# How does a small helical binder meet a face of mixed charge, leucine and open loop backbone?

What does this site ask of a binder? The target is 4-methyl-5(B-hydroxyethyl)-thiazole monophosphate biosynthesis protein, from Thermaceae. Its chosen face sets acidic and basic side chains close together, with leucines between them and a glycine-containing loop alongside. A binder must pair each charge with its opposite, cover the leucines, and satisfy polar groups in the loop's backbone. The structures and the outcomes below are all computed; none has been measured in an experiment.

The target sequence is: MRIGVLLTMGFLEAEAAPVLDAVRILREAGAGIEAFTLAKSRHALEGAAGTVWTAKYALSARPELDVLVVPGSKGLARAARDLQIELWLEEVWPRLEAVFLGANGPVFLGELGRAPQLVAAHPAYADEVKRYAKLGHETAYAVGKVTTTAGYLFLLGALLDHLQSAEFDIEPVLEQMALAFD

The starting binder, a 70-residue minibinder, is: MTVEEAIERLREARRELNQLEARAKTDEAARRELARLKADVRREFREARAEFGDNEEFAQLFRLVMRLAQ

Co-folded model of the target and the binder:
Amino acid sequence: MRIGVLLTMGFLEAEAAPVLDAVRILREAGAGIEAFTLAKSRHALEGAAGTVWTAKYALSARPELDVLVVPGSKGLARAARDLQIELWLEEVWPRLEAVFLGANGPVFLGELGRAPQLVAAHPAYADEVKRYAKLGHETAYAVGKVTTTAGYLFLLGALLDHLQSAEFDIEPVLEQMALAFD
Amino acid sequence: MTVEEAIERLREARRELNQLEARAKTDEAARRELARLKADVRREFREARAEFGDNEEFAQLFRLVMRLAQ
Repeated sequence: MRIGVLLTMGFLEAEAAPVLDAVRILREAGAGIEAFTLAKSRHALEGAAGTVWTAKYALSARPELDVLVVPGSKGLARAARDLQIELWLEEVWPRLEAVFLGANGPVFLGELGRAPQLVAAHPAYADEVKRYAKLGHETAYAVGKVTTTAGYLFLLGALLDHLQSAEFDIEPVLEQMALAFD
Repeated sequence: MTVEEAIERLREARRELNQLEARAKTDEAARRELARLKADVRREFREARAEFGDNEEFAQLFRLVMRLAQ
């Protein structure tokens, strides 16, 4: 299983890093899984917390992926209107088995006409998200291949639930990341 | 009409095509509506390439939308 994490201007490190680290833990435990970062280009990209990342792949490299993870970001609506991102997503969409969205993810898919009618999102983005979908009260909604979340660690939680349903043993992640108490 | 307005109309068409395509997988009425929308989109933008085709953003988005409307 190949998981792409799409980084956009102002991405939430608190959503991207836990996903990348959880998948690393699984891979080091012997699972047939990997994650990698994607961005419009390999130029340096600043996150919301002021960290500076270079994605492993530019979208033009066309890396193969089964699952897309989109961390929330202030720049997500702009990213959805970026033609290179638009063309790339339309190309890969039929082959994606699942899509997981961060704090304001319905903005991204809503601009592209792919948002579910009922979504989860972080309360800080409620007004923006309601422009594209009905905002529910749950921390996650799975509709078809799309899972929307309240963001932050709820994004990781939704991905881990999917991986467990796909017969991955997530215990190493729960243990190492101190998500399993005692 | 400006090139900016034409670009926005292409984005609206793309959103509608994507929404209907998702519904058309399980809904026969949506499949018929999708076929009509595809024809309408092709008709609406038939002459727009001649008017706005020198704008790179328009040209790239036009190609995407026409592919979805095939």

Which parts touch in the starting model? Helix 1 of the binder carries most of the polar contacts. Its E8 pairs with the target's R81, R11 and R14 with E86, and R15 with E111, while N18 hydrogen-bonds to E90, R114 and the backbone of L112. Helix 3 adds Q60, L61 and L64, which lie against the target's L83, L87 and E90.

## L68K

For the L68K variant, in which direction does binding to the target change?

Prediction: binding improves. Residue 68 is on helix 3 of the binder, where leucine only grazes the target's E90. Lysine forms a salt bridge with E90, although it also sits near the like-charged R114. The likely reason is that a positive charge suits an acidic neighbour better than a greasy side chain does. L68K is carried into the running best.

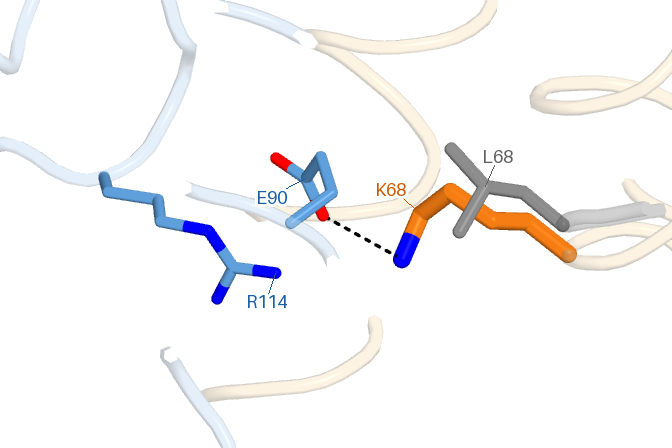
L68K in close-up, with the old side chain in gray, the new one in orange and the target's E90 and R114 in blue. Dashes in these pictures mark polar contacts in a single prediction; a bond that most other predictions lack is treated as absent in the text.

## R11H/R14W/L64Y

If we swap in the R11H/R14W/L64Y variant, does the binder hold onto the target any differently?

Prediction: yes, it loses much of its hold. In the running best, R11 and R14 on helix 1 both pair with the target's E86, and L64 on helix 3 lies against L87 and E90. The variant gives no reliable bound model, so its new contacts cannot be read. Losing two arginines beside an acidic residue may contribute, but the three mutations are not separated. The running best stands.

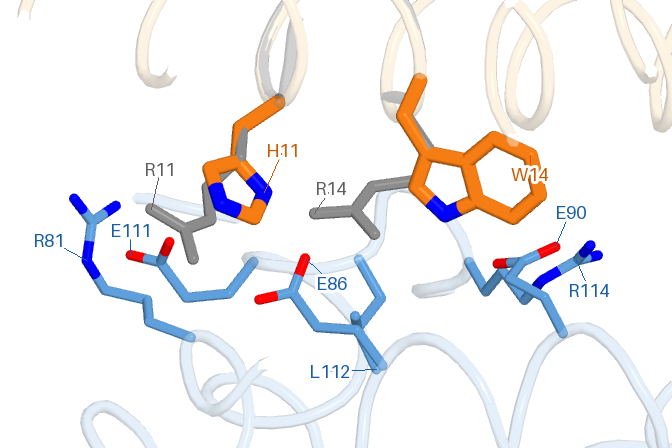
R14W and R11H laid onto the earlier design's pose, with the target's R81, E86, E90, E111, L112 and R114.

## E8D/R11K/Q60Y

How would you characterise the impact of E8D/R11K/Q60Y on the bound state?

Prediction: the bound state is strongly destabilised. E8 pairs with the target's R81, R11 with E86, and Q60 on helix 3 rests on L83 and L87. Both helix 1 mutations keep their charge, so charge alone probably does not settle the matter. No trustworthy pose emerges to show which mutation matters most, and the running best is unchanged.

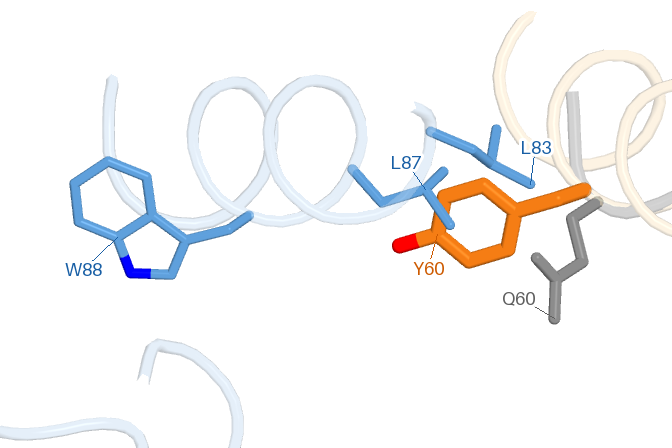
Q60Y laid onto the earlier design's pose, with the target's L83, L87 and W88.

## R11E/R14W/R15S

For the R11E/R14W/R15S variant, in which direction does binding change?

Prediction: binding deteriorates sharply. Three neighbouring arginines on helix 1 disappear together. Before, R11 and R14 pair with the target's E86, and R15 pairs with E111 and also touches L112 and G113. A plausible reason is the loss of positive charge facing acidic residues, made worse by a glutamate at 11. The model finds no dependable placement, and the running best is kept.

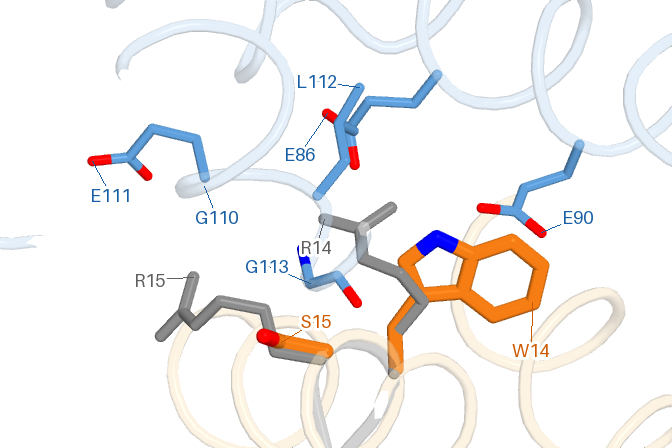
R15S and R14W laid onto the earlier design's pose, with the target's E86, E90, G110, E111, L112 and G113.

## R11K

If we swap in the R11K variant, does the binder hold onto the target any differently?

Prediction: yes, its hold weakens greatly. This mutation stands alone, so the effect belongs to position 11. Arginine there forms a salt bridge with the target's E86, hydrogen-bonds to the backbone of R81 and lies against R81's side chain. Lysine keeps the charge but has a smaller polar head with fewer hydrogen-bonding groups, which may be why it cannot stand in. Its own pose is uncertain, and R11 stays in the running best.

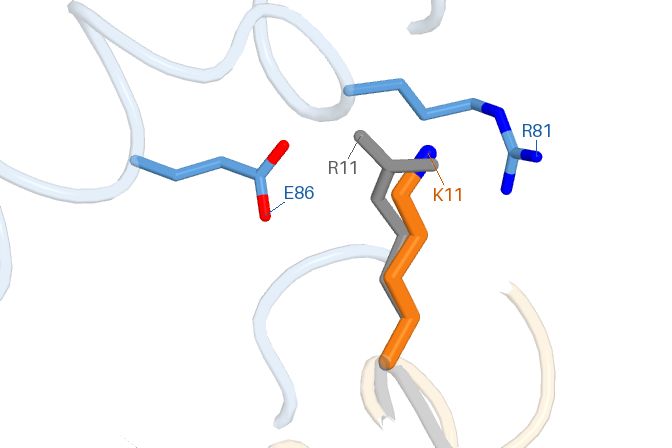
R11K laid onto the earlier design's pose, with the target's R81 and E86.

## E8Q

How would you characterise the impact of E8Q on the bound state?

Prediction: the bound state is strongly destabilised. E8, near the start of helix 1, forms a salt bridge with the target's R81. Glutamine is similar in size but neutral, and it makes no lasting contact. R11 also leaves R81, while R11 and R14 gain contact with E86, and R14 with E90. Those gains do not make up the deficit, and the missing negative charge is the likeliest cause. The running best keeps E8.

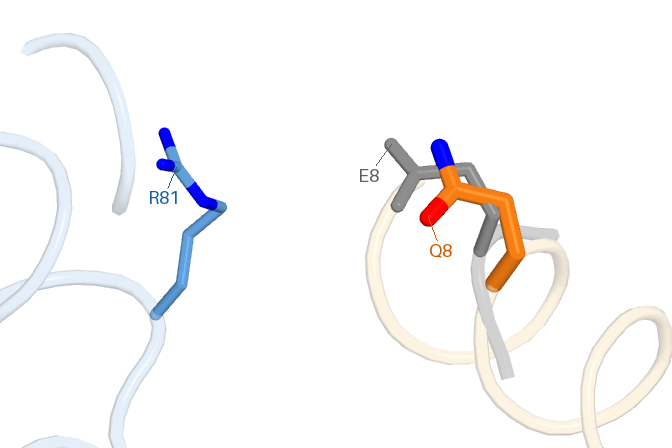
E8Q in close-up, with the target's R81.

## R15Y

For the R15Y variant, in which direction does binding change?

Prediction: binding deteriorates. R15 faces the loop side of the site, where it pairs with the target's E111, hydrogen-bonds to that residue's backbone and touches L112 and G113. Tyrosine keeps only the contact with G113. Q19 gains a hydrogen bond to G113's backbone, but R11 loses its packing on R81. The lost charge pairing with E111 is a reasonable explanation here. The running best remains as it was.

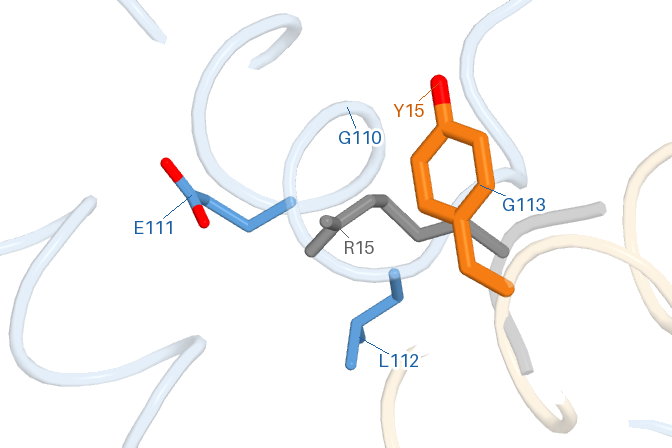
R15Y in close-up, with the target's G110, E111, L112 and G113.

## R14V/R15F/Q60E

If we swap in the R14V/R15F/Q60E variant, does the binder hold onto the target any differently?

Prediction: yes, it loses hold badly. R14 and R15 give up their pairings with the target's E86 and E111, and Q60, which rests on L83 and L87, becomes charged. Greasy side chains cannot replace salt bridges, and a charge is a poor match for leucines; either could contribute. With no confident model of the complex, the blame cannot be divided. The running best holds.

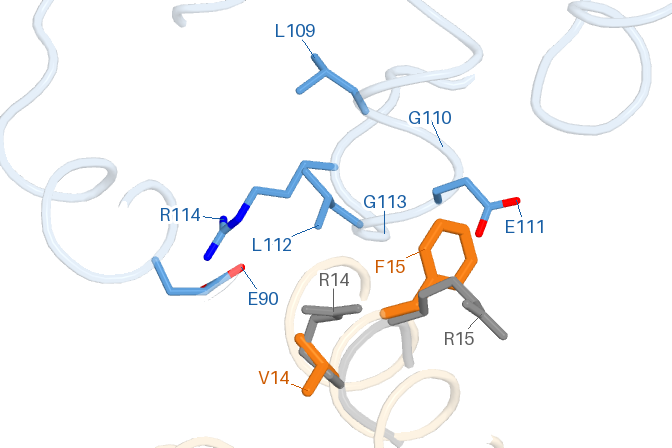
R15F and R14V laid onto the earlier design's pose, with the target's E90, L109, G110, E111, L112, G113 and R114.

## E8R/R11E/L61K

How would you characterise the impact of E8R/R11E/L61K on the bound state?

Prediction: the bound state is strongly destabilised. Two mutations reverse charge: position 8 now offers a positive charge to the target's R81, and position 11 a negative one to E86. Like charges repel, which probably explains much of the result. L61K adds a charge on helix 3 near L83 and E86, where leucine makes only light contact. The modelled pose is unreliable, and nothing is carried forward.

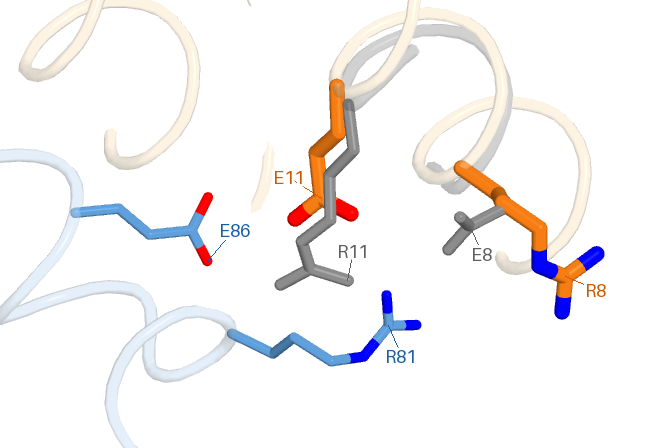
R11E and E8R laid onto the earlier design's pose, with the target's R81 and E86.

## E8Q/R11W/R14V

For the E8Q/R11W/R14V variant, in which direction does binding change?

Prediction: binding deteriorates sharply. W11 does find surface, lying against the target's L83, E86 and L112. V14 touches E90 and L112 only lightly, and Q8 holds nothing steadily. The salt bridges to R81 and E86 are gone, and Q60 leaves L83. The inference is that added aromatic contact does not repay the lost charge pairs. The running best is unchanged.

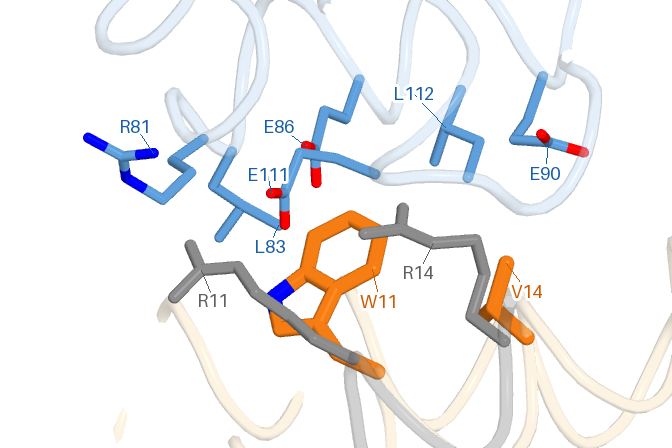
R11W and R14V in close-up, with the target's R81, L83, E86, E90, E111 and L112.

## R14N/R15T/E57Y

If we swap in the R14N/R15T/E57Y variant, does the binder hold onto the target any differently?

Prediction: yes, it loses hold. N14 only brushes the target's E86 and E90. T15 keeps a hydrogen bond to E111's backbone and contact with L112, but not the salt bridge. On helix 3, Y57 rests on L83 as E57 did, while Q60 leaves L83 and L64 leaves L87. Shorter, neutral side chains at 14 and 15 may reach the acidic residues less well. The running best stays put.

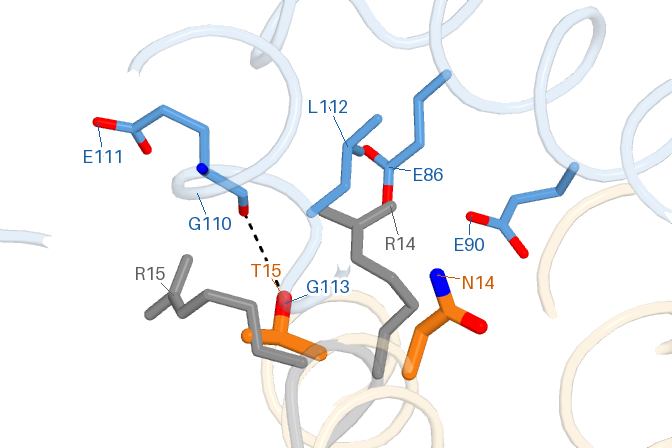
R15T and R14N in close-up, with the target's E86, E90, G110, E111, L112 and G113.

## N18T/E21A/E57K

How would you characterise the impact of N18T/E21A/E57K on the bound state?

Prediction: the bound state is destabilised. N18, midway along helix 1, hydrogen-bonds to the target's E90 and R114 and to L112's backbone. T18 still touches G113 and R114 but makes none of those bonds, a likely source of the loss. A21 gives up a slight contact with R114, and K57 sits on L83 much as glutamate did. The running best retains all three original residues.

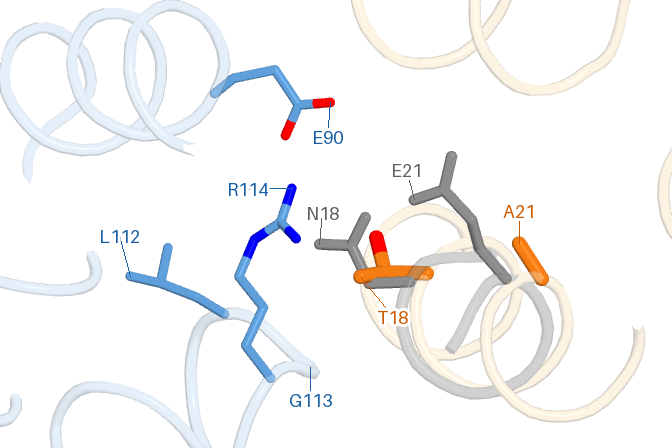
N18T and E21A in close-up, with the target's E90, L112, G113 and R114.

## R15S/Q19K/L61I

For the R15S/Q19K/L61I variant, in which direction does binding change?

Prediction: binding deteriorates sharply. Serine at 15 cannot form the salt bridge that R15 makes with the target's E111, which may be part of the cause. Q19 bonds to G113 backbone to backbone, a link that does not depend on its side chain, and L61I is a mild change. The contacts do not explain so large a loss, and no firm pose is available. The running best is kept.

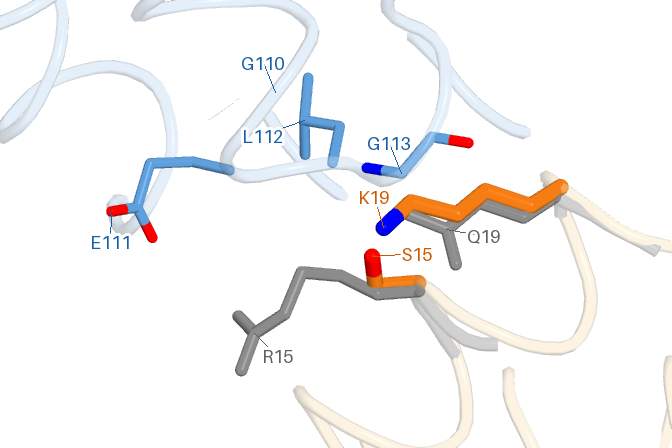
R15S and Q19K laid onto the earlier design's pose, with the target's G110, E111, L112 and G113.

## R14N/R15W/E57D

If we swap in the R14N/R15W/E57D variant, does the binder hold onto the target any differently?

Prediction: yes, it holds on better. N14 hydrogen-bonds to the target's E86, W15 to G110's backbone while covering L112 and G113, and D57 to Q84 while still touching L83. There are costs: R15's salt bridge with E111 goes, and so does E8's with R81. New polar bonds plus aromatic cover may outweigh them, though the credit cannot be divided. All three mutations join L68K in the running best.

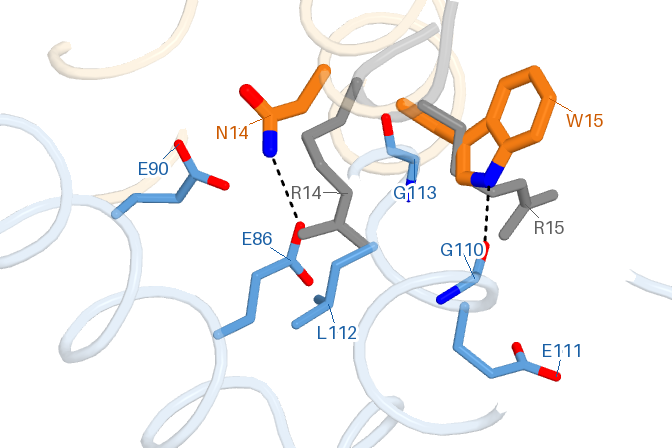
R15W and R14N in close-up, with the target's E86, E90, G110, E111, L112 and G113.

## W15R/A22Q/L64V

How would you characterise the impact of W15R/A22Q/L64V on the bound state?

Prediction: the bound state is stabilised. R15 returns, now touching the target's L112 without regaining the salt bridge to E111. Q22, further along helix 1, hydrogen-bonds to A115's backbone, where alanine had no steady contact. V64 lies against E90 as leucine did, and N14 adds a bond to E90. The extra polar bonds are a plausible reason, but no single mutation can claim the gain. All three enter the running best.

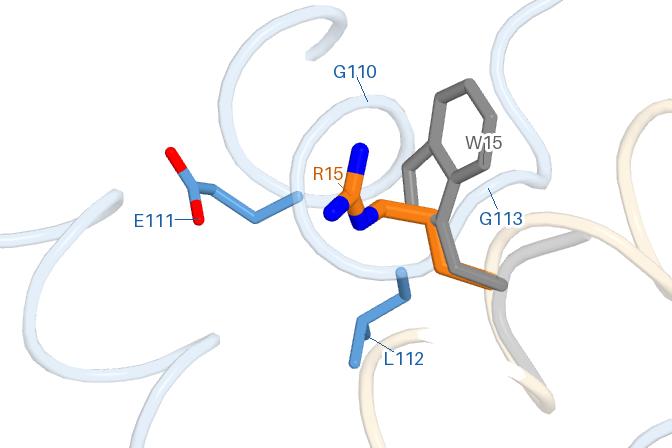
W15R in close-up, with the target's G110, E111, L112 and G113.

## Which design is best overall?

The best is the W15R/A22Q/L64V variant, predicted to be far better than the start. It differs from the starting binder by R14N, A22Q, E57D, L64V and L68K, with position 15 back to arginine.

The best design's sequence is: MTVEEAIERLREANRELNQLEQRAKTDEAARRELARLKADVRREFREARAEFGDNEDFAQLFRVVMRKAQ

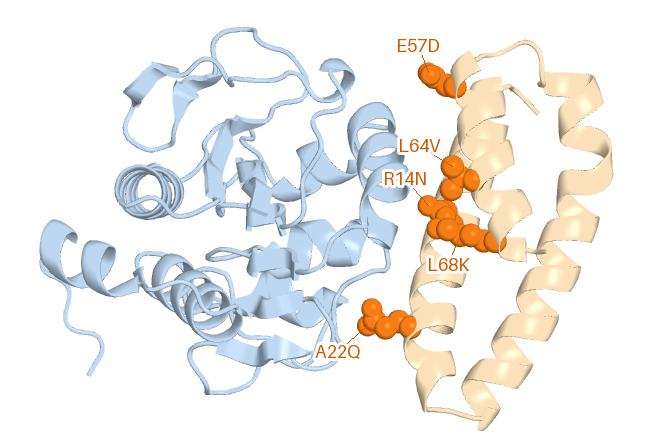
The whole final complex, with the target in pale blue, the binder in pale orange and the side chains that differ from the start as orange spheres.

## What does this target want from a binder?

Which positions carry the interface? The predictions favor R11 most clearly. It pairs with the target's E86 and bonds to nearby backbone; lysine alone is predicted to cost a great deal, and histidine, glutamate and tryptophan all appear in losing combinations. E8 is also worth keeping, since E8Q alone fares far worse, although its salt bridge with R81 is absent from the best model.

What suits the middle of helix 1? Asparagine at 18 reaches E90, R114 and L112's backbone. Asparagine at 14 works in the best design but also appears in a losing variant, so its value depends on its partners. Position 15 favors arginine; tyrosine alone is worse, and tryptophan succeeds only in company. Glutamine at 22 looks promising for the loop backbone, though it is untested alone.

And helix 3? Lysine at 68, facing E90, is the one gain isolated to a single mutation. Aspartate at 57 and valine at 64 accompany gains, while Q60 and L61 are best left as they are, since every variant that changes them loses.

What should be avoided? The predictions disfavor reversing charge opposite R81 or E86, and trading helix 1's polar contacts for greasy bulk without new hydrogen bonds in return.